# A nanobody against a fungal DRBM domain-containing protein

A glutamate on one of the target's strands stands out in this site, because the starting nanobody's CDR2 met it with both backbone and side-chain hydrogen bonds. The target is a DRBM domain-containing protein from Sordariomyceta, and the sequence used may be a single domain of it. Every structure and binding outcome described here came from computation, and none from experiment.

Target sequence: MGGFYMAYLESLCRRRGWRDPLYETYRSSSGYTCLVLVNGREYQTDLAYESDGLAQENAAMRAFMVCRNFSVNGAKK

Starting nanobody (VHH, 112 residues): EVQLVESGGGLVQAGGSLRLSCVASGITIGNNAMAWYRQPPGNERDWVATILRISTYYADSVKGRFTVSRDNAKNTLYLQMNSLEPEDTATYYCWDYRNEIWGQGTLVTVSS

The two are predicted to dock like this:
Amino acid sequence: MGGFYMAYLESLCRRRGWRDPLYETYRSSSGYTCLVLVNGREYQTDLAYESDGLAQENAAMRAFMVCRNFSVNGAKK
Amino acid sequence: EVQLVESGGGLVQAGGSLRLSCVASGITIGNNAMAWYRQPPGNERDWVATILRISTYYADSVKGRFTVSRDNAKNTLYLQMNSLEPEDTATYYCWDYRNEIWGQGTLVTVSS
Repeated sequence: MGGFYMAYLESLCRRRGWRDPLYETYRSSSGYTCLVLVNGREYQTDLAYESDGLAQENAAMRAFMVCRNFSVNGAKK
Repeated sequence: EVQLVESGGGLVQAGGSLRLSCVASGITIGNNAMAWYRQPPGNERDWVATILRISTYYADSVKGRFTVSRDNAKNTLYLQMNSLEPEDTATYYCWDYRNEIWGQGTLVTVSS
């Protein structure tokens, strides 16, 4: 289970001067979903997952894929 | 028209308490991630606290002294500030992560 994207996202945030990502996991009838806040924006899981950790990793991956393409600007949110 | 309006600031002695309010209009804050920031005189805006749907997060400098909460029936975000110190002197702003809007600010001055 590793948490690769959670680690990648944390590293990206630190290199950009952004605060560490903040996560919240939700339980539903379909499984687990997750919200992550990165640089003033919300990112969420694409699907429900079988565990908190899988939902967190997916939310992190989705945030990382978007945020890696942003221009660096130093604004903090 | 979408607005966040902070209130509750004022002059308080060190060790005192204040409760700030941030009333939203034109939007429903509901489950939005929301935050409090502060800008000390002559300095940049610093993060203070964030509330997601339920989870709360705090800057180290305020942890244990400040509490963020919300009342969805009143469309209002709160910041309870206890054990205030002179370094807490700042203009306090609320932030809505989803709508990406700031409030106008409310001034807190803590005297020693």

Numbering runs sequentially along each chain and follows no antibody scheme. On the target, that glutamate, Glu24, lay among the strand residues Leu22, Tyr26, Leu35 and Leu37, all facing CDR2. CDR3 reached the target's Gly40, Arg41 and Glu42, while the framework met its Arg19. A script chose the mutations, all in the binder, and each design was compared with the best so far, called the parent.

## The CDR loops around target Leu37

The first design was N32L+Y97P. The binder's Asn32, in CDR1, had only grazed target Glu42, while Tyr97, in CDR3, had hydrogen-bonded to Arg19 and rested against Leu37 and Gly40. Predicted binding was essentially unchanged, and the starting design remained the parent. Leu32 was equally peripheral and Pro97 kept only the Gly40 contact. The contacts do not explain why losing so much of the tyrosine's reach was tolerated.

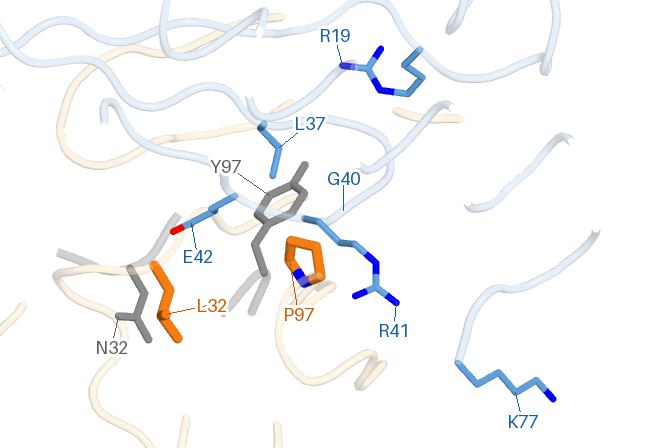
Y97P and N32L near target Arg19, Leu37, Gly40 and Glu42, with old side chains in gray, new ones in orange and target residues in blue. The close-ups each come from a single predicted structure, whose polar contacts are dashed; the description keeps to bonds found in a majority of the models.

L52G+Y97W changed the same tyrosine along with the binder's Leu52, which had lain against target Glu24, Leu35 and Leu37. The result was a large predicted loss, and the pair was dropped. The complex could not be modelled reliably. Glycine may have left a hollow over the target leucines, or tryptophan may have been too bulky.

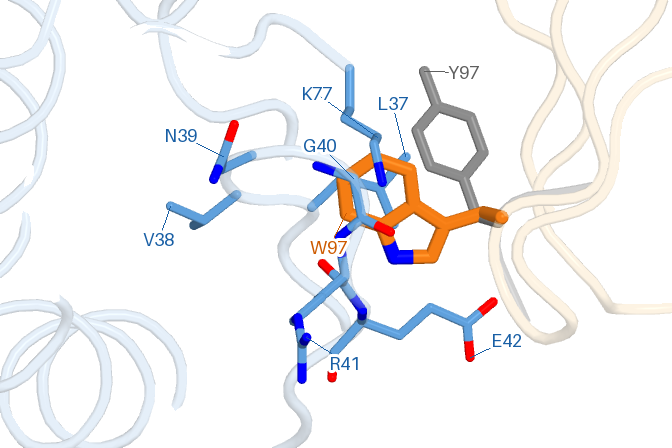
Y97W laid onto the parent's pose, near target Leu37, Gly40, Arg41 and Glu42.

Next came A33K+S55N. The binder's Ala33 had touched target Leu37 and made a backbone hydrogen bond to Glu42, and Ser55 had bonded to Glu24 through backbone and side chain. This design ranked far lower and was discarded. Its placement on the target was uncertain. Both mutations enlarged small interface residues, so crowding at either was plausible.

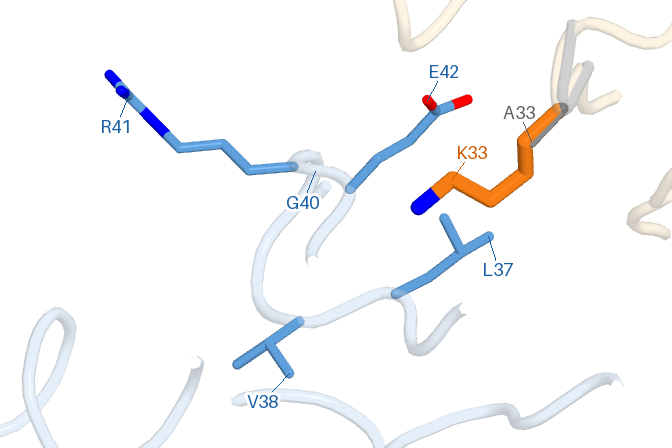
A33K laid onto the parent's pose, near target Leu37, Gly40 and Glu42.

## CDR3 at target Arg41

E100Y replaced the CDR3 glutamate that had formed a salt bridge with target Arg41. Predicted affinity was higher, and this design became the parent. Tyr100 lay against the arginine, as aromatic rings often do. Elsewhere, the binder's Tyr97 gained packing and a backbone hydrogen bond with Glu42, and Ile54 reached Tyr26, although contacts with Arg19, Leu22 and Leu35 were lost. The gain may have reflected this wider resettling as much as the ring itself.

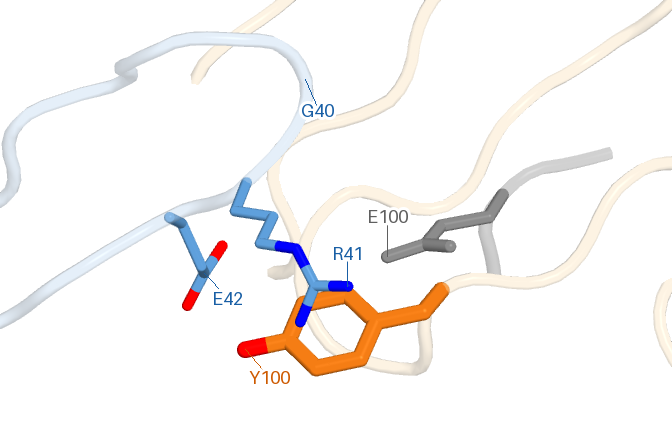
E100Y beside target Gly40, Arg41 and Glu42.

## CDR2 along the target strand

R53L altered a binder arginine that had leaned on target Tyr26 and made a backbone hydrogen bond to Glu24. It was predicted to be tolerated, without displacing the parent. Leu53 kept both interactions, though backbone bonds to Glu42 were lost elsewhere. Position 53 apparently needed no positive charge, only its backbone and some hydrocarbon against the ring.

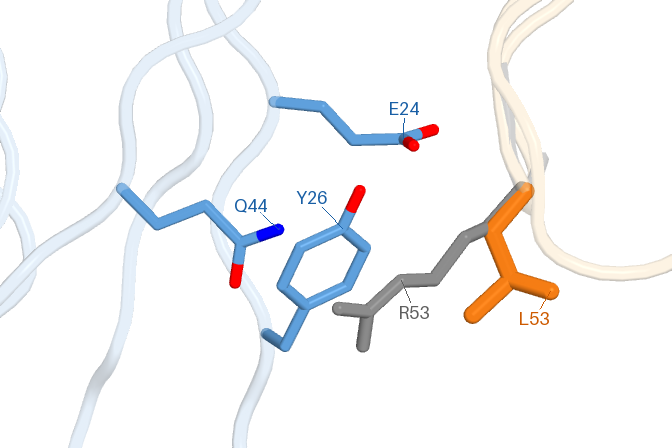
R53L near target Glu24, Tyr26 and Gln44.

Y57F removed the hydroxyl from the binder's Tyr57, which in this parent rested against target Leu22. The design ranked about level and was not kept. Phe57 covered the same leucine, suggesting that the ring supplied what was useful here.

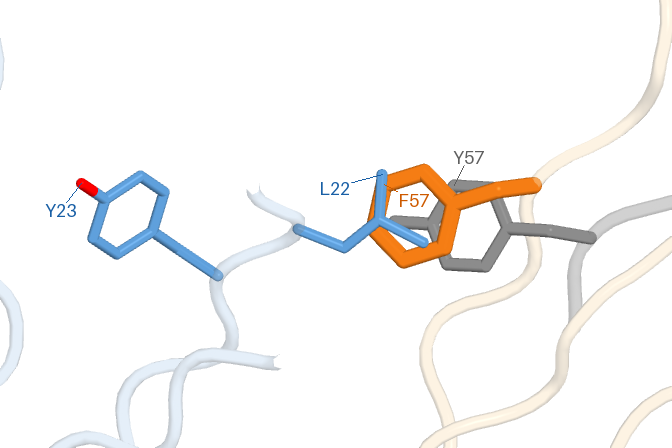
Y57F beside target Leu22 and Tyr23.

## Position 97 and its CDR2 companions

Y97Q was tested alone. In the parent, the binder's Tyr97 had spanned target Leu37, Gly40, Arg41 and Glu42, with a backbone hydrogen bond to the last. Predicted binding was sharply reduced, so the tyrosine stayed. Gln97 still touched Leu37 and bonded to the Gly40 backbone, but it lost Arg41 and Glu42, and the binder's Trp95 lost its own bond to Gly40. A flexible, polar side chain may suit this spot less than a ring, which would also fit the earlier tolerance of proline.

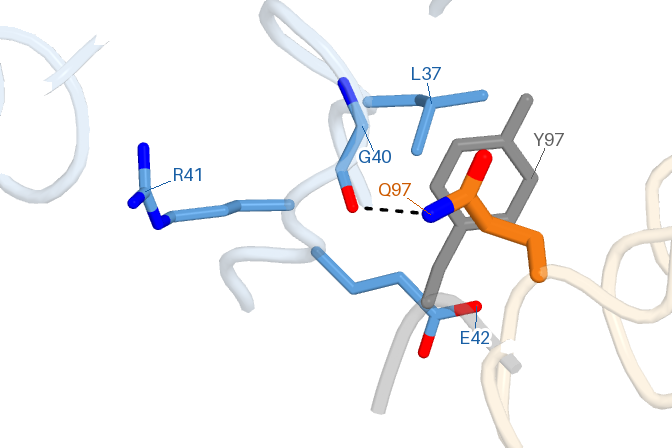
Y97Q among target Leu37, Gly40, Arg41 and Glu42.

S55I+Y97R changed that tyrosine together with the binder's Ser55, a hydrogen-bonding partner of target Glu24. Predicted affinity was much lower, and neither mutation was retained. No dependable binding arrangement emerged. Isoleucine could have crowded Glu24, or arginine could have been repelled by Arg41.

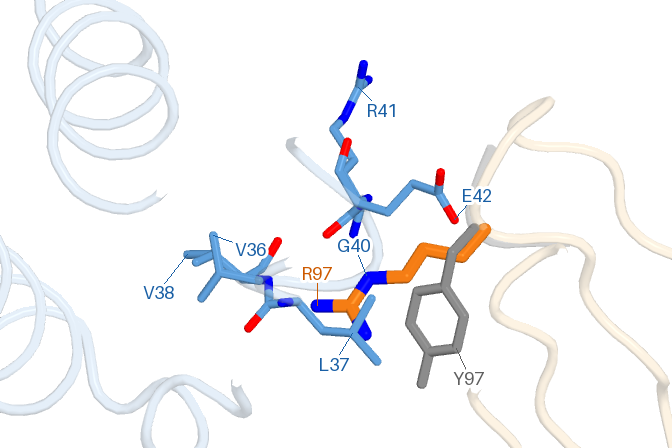
Y97R laid onto the parent's pose, near target Leu37, Gly40, Arg41 and Glu42.

In I54K+Y97W, the tyrosine's companion was the binder's Ile54, which had contacted target Glu24 and Tyr26 and made a backbone bond to Glu24. The pair was predicted to be very damaging and was set aside. Lys54 kept the backbone bond and Tyr26 but formed no salt bridge with Glu24. Trp97 touched only Leu37 and Gly40, while Trp95 lost its hold on Gly40. The larger ring may have disturbed CDR3, though the lysine could have shared the blame.

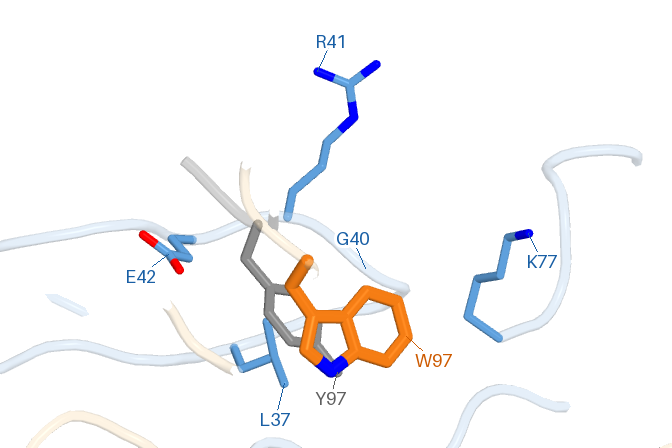
Y97W near target Leu37, Gly40, Arg41, Glu42 and Lys77.

## CDR2 at target Glu24 and Tyr26

R53K+I54Y changed neighbouring binder residues that had each touched target Tyr26 and bonded to Glu24 through the backbone. There was a predicted gain, and the pair joined Tyr100 in the new parent. Lys53 and Tyr54 preserved their predecessors' contacts, and the binder's Thr50 regained Leu22, while backbone bonds to Glu42 were lost. A broader aromatic surface against Glu24 and Tyr26 could explain the improvement, but neither mutation was tested alone.

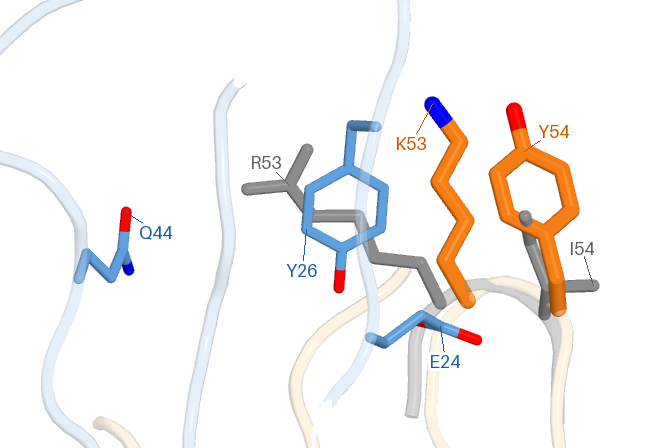
I54Y and R53K near target Glu24, Tyr26 and Gln44.

K53R+Y54E revisited both positions, where the lysine had met target Tyr26 and the tyrosine both Glu24 and Tyr26. It ranked far below the parent, which was retained. The model gave no trustworthy complex. Since Arg53 had been present in earlier parents, the likelier cause was Glu54, which exchanged a ring for a negative charge beside Glu24.

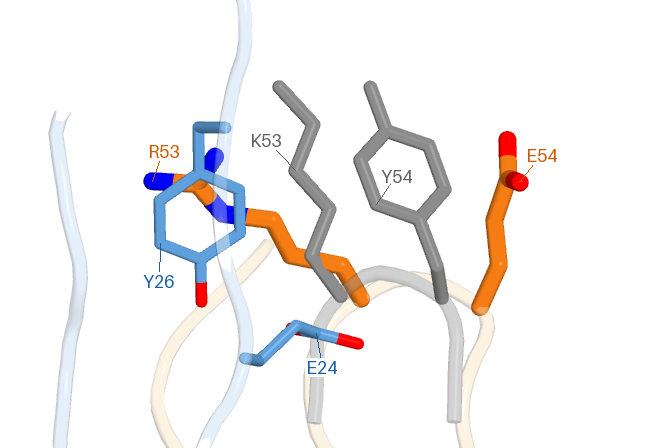
K53R and Y54E laid onto the parent's pose, beside target Glu24 and Tyr26.

## The CDR3 tyrosines

Y97E+Y100F replaced the binder's Tyr97, then against target Leu37, Gly40 and Arg41, and Tyr100, against Arg41. A steep predicted loss ruled the pair out. The binder's position could not be established with confidence. Placing a carboxylate by Leu37 seemed more disruptive than removing a hydroxyl at position 100, though the effects were not separated.

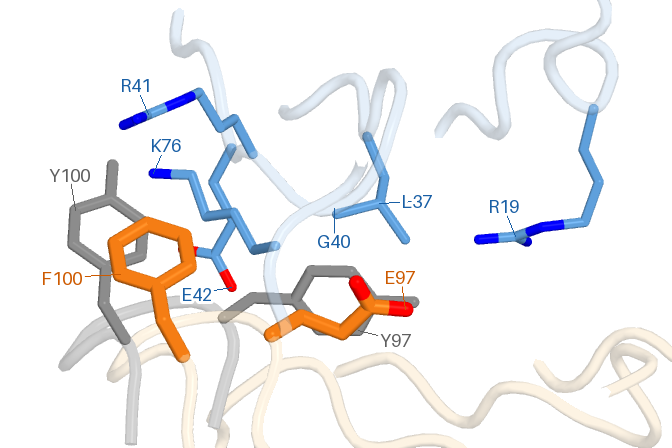
Y97E and Y100F near target Arg19, Leu37, Gly40, Arg41 and Glu42.

Y100E returned the tyrosine lying against target Arg41 to the original glutamate. Predicted binding was improved, and this became the parent, still carrying Lys53 and Tyr54. The salt bridge reappeared, and the binder's framework Tyr37 gained a hydrogen bond to Arg19 and contact with Lys77. The opposite mutation had also been a predicted gain, so neither residue was simply superior. The preference probably depended on the altered CDR2, in a way the contacts did not make clear.

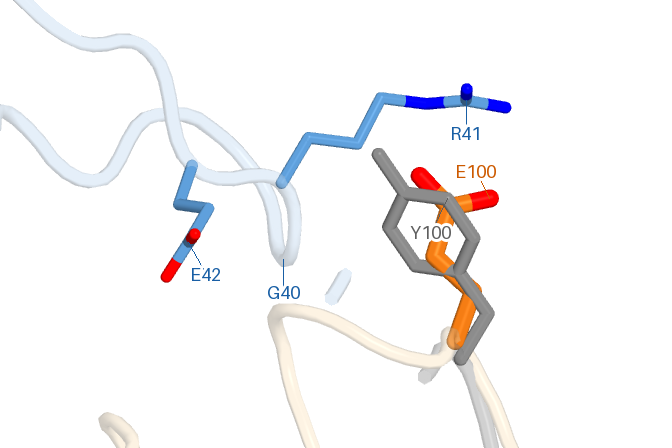
Y100E beside target Gly40, Arg41 and Glu42.

## Large side chains in CDR2 and CDR3

Y54W enlarged the binder ring that had covered target Glu24 and Tyr26. Predicted affinity was about the same, and Tyr54 was kept. Trp54 made the same contacts, including the backbone bond, so the spot seemed to accept either aromatic residue with no reward for extra size.

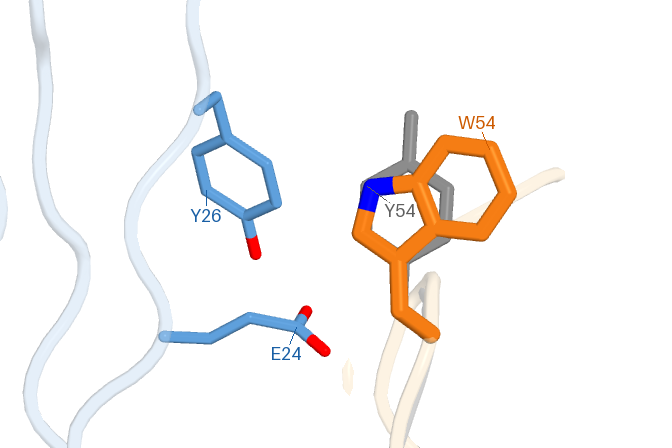
Y54W beside target Glu24 and Tyr26.

W95Q replaced the CDR3 tryptophan that had hydrogen-bonded to the target's Gly40 backbone and lain against Gly40 and Lys77. Predicted binding was greatly reduced, and the mutation was rejected. Gln95 hardly reached Gly40, and the binder's Tyr37 also lost contact with Lys77. Glutamine can donate hydrogen bonds, but it apparently could not replace a broad, rigid indole holding its donor against the loop.

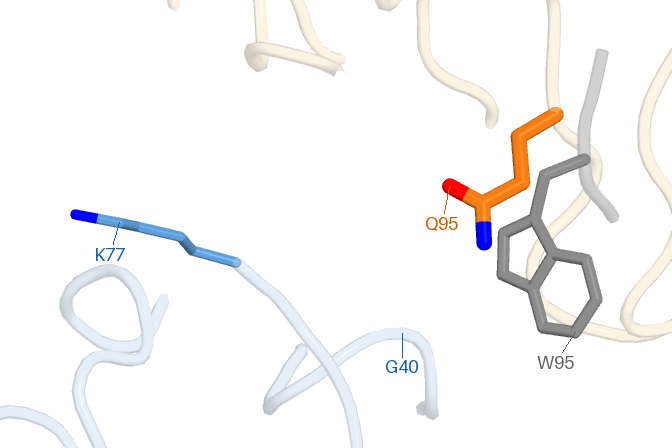
W95Q near target Gly40 and Lys77.

L52Q+Y97V changed the binder's Leu52, which had touched target Glu24 and Leu37, and Tyr97, which had covered Leu37, Gly40 and Arg41. The design ranked much lower and went no further. Its binding mode was unresolved. With one residue made polar and the other shortened, Leu37 may have lost nonpolar cover from both.

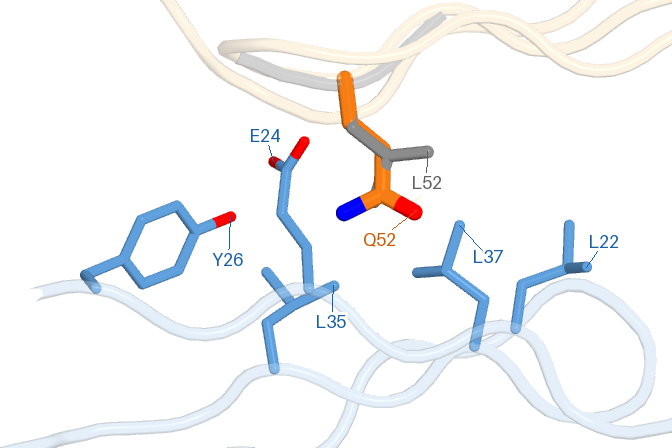
L52Q laid onto the parent's pose, near target Glu24, Leu35 and Leu37.

## Charges and hydrogen bonds at target Glu24 and Glu42

S55G removed the side chain of the binder's Ser55, whose hydroxyl and backbone had both bonded to target Glu24. Predicted binding hardly moved, and the parent stood. Gly55 kept the backbone bond, which suggested that the hydroxyl was dispensable.

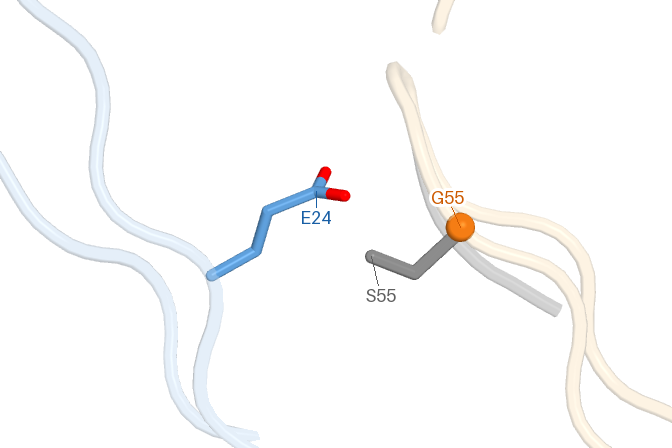
S55G beside target Glu24.

Y54R+R98D altered the binder's Tyr54, against target Glu24 and Tyr26, and Arg98, in a salt bridge with Glu42. Predicted affinity was lower, so the pair was not adopted. Arg54 retained only the backbone bond to Glu24, and Asp98 put a negative charge close to Glu42. Lost packing and charge repulsion could each have contributed.

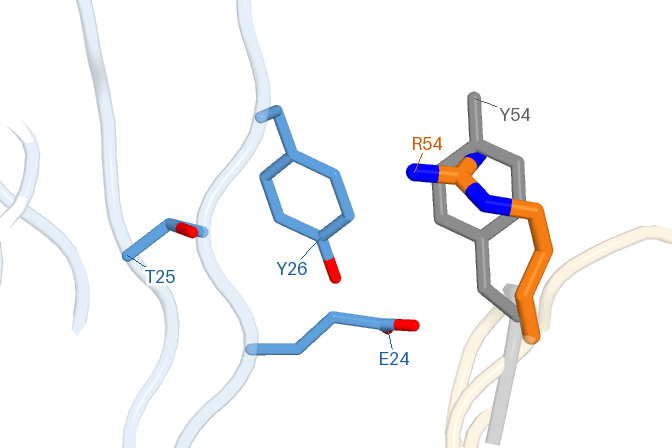
Y54R near target Glu24, Thr25 and Tyr26.

S55D changed the serine that had hydrogen-bonded to target Glu24, this time to aspartate. The mutation was predicted to be severely damaging and was not kept. No reliable complex was obtained. Because glycine had been tolerated, the missing hydroxyl was an unlikely cause; more probably, the new carboxylate repelled or crowded Glu24.

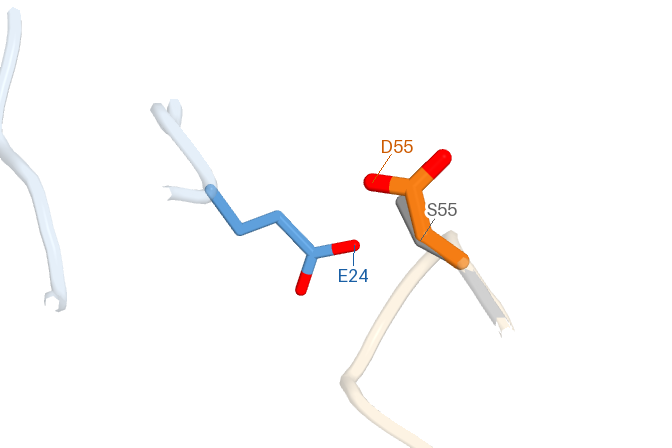
S55D laid onto the parent's pose, beside target Glu24.

## The whole interface

The best design was the parent produced by Y100E. With position 100 restored, it differed from the start only by R53K+I54Y, yet its predicted affinity was far higher and its interface was modelled with confidence.

Final nanobody: EVQLVESGGGLVQAGGSLRLSCVASGITIGNNAMAWYRQPPGNERDWVATILKYSTYYADSVKGRFTVSRDNAKNTLYLQMNSLEPEDTATYYCWDYRNEIWGQGTLVTVSS

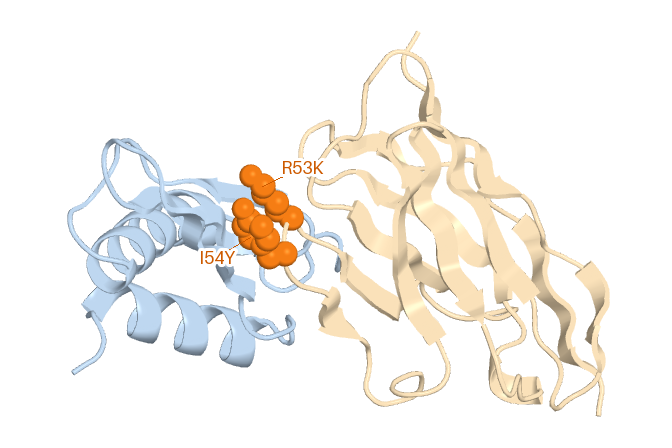
The whole final complex, with the target in pale blue, the binder in pale orange and side chains that differ from the start as orange spheres.

## What this target wants

The predictions favor a CDR2 whose backbone at positions 53 to 55 hydrogen-bonds to target Glu24. Position 53 accepted arginine, lysine or leucine against Tyr26. Position 54 did best with tyrosine or tryptophan, alongside Lys53, and position 55 suited small, neutral serine or glycine. Tyrosine or phenylalanine at 57 covered target Leu22. Binder Ala33 and Leu52 lay against target Leu37 and seem worth keeping, although they were changed only in pairs.

In CDR3, the predictions favor Trp95 against target Gly40 and Lys77, and Tyr97 across Leu37, Gly40 and Arg41; proline was the only replacement tolerated at 97, in one paired design. Binder Arg98 and Glu100 complemented target Glu42 and Arg41, with tyrosine at 100 preferred in the original CDR2 background. Framework Tyr37 and Trp47 met target Arg19.

The clearest things to avoid, by these predictions, are aspartate at 55 and glutamine at 95 or 97. Paired mutations also argue, less firmly, against charged residues at 54 or 97, tryptophan at 97, larger side chains at 33 or 55, and an acid facing target Glu42.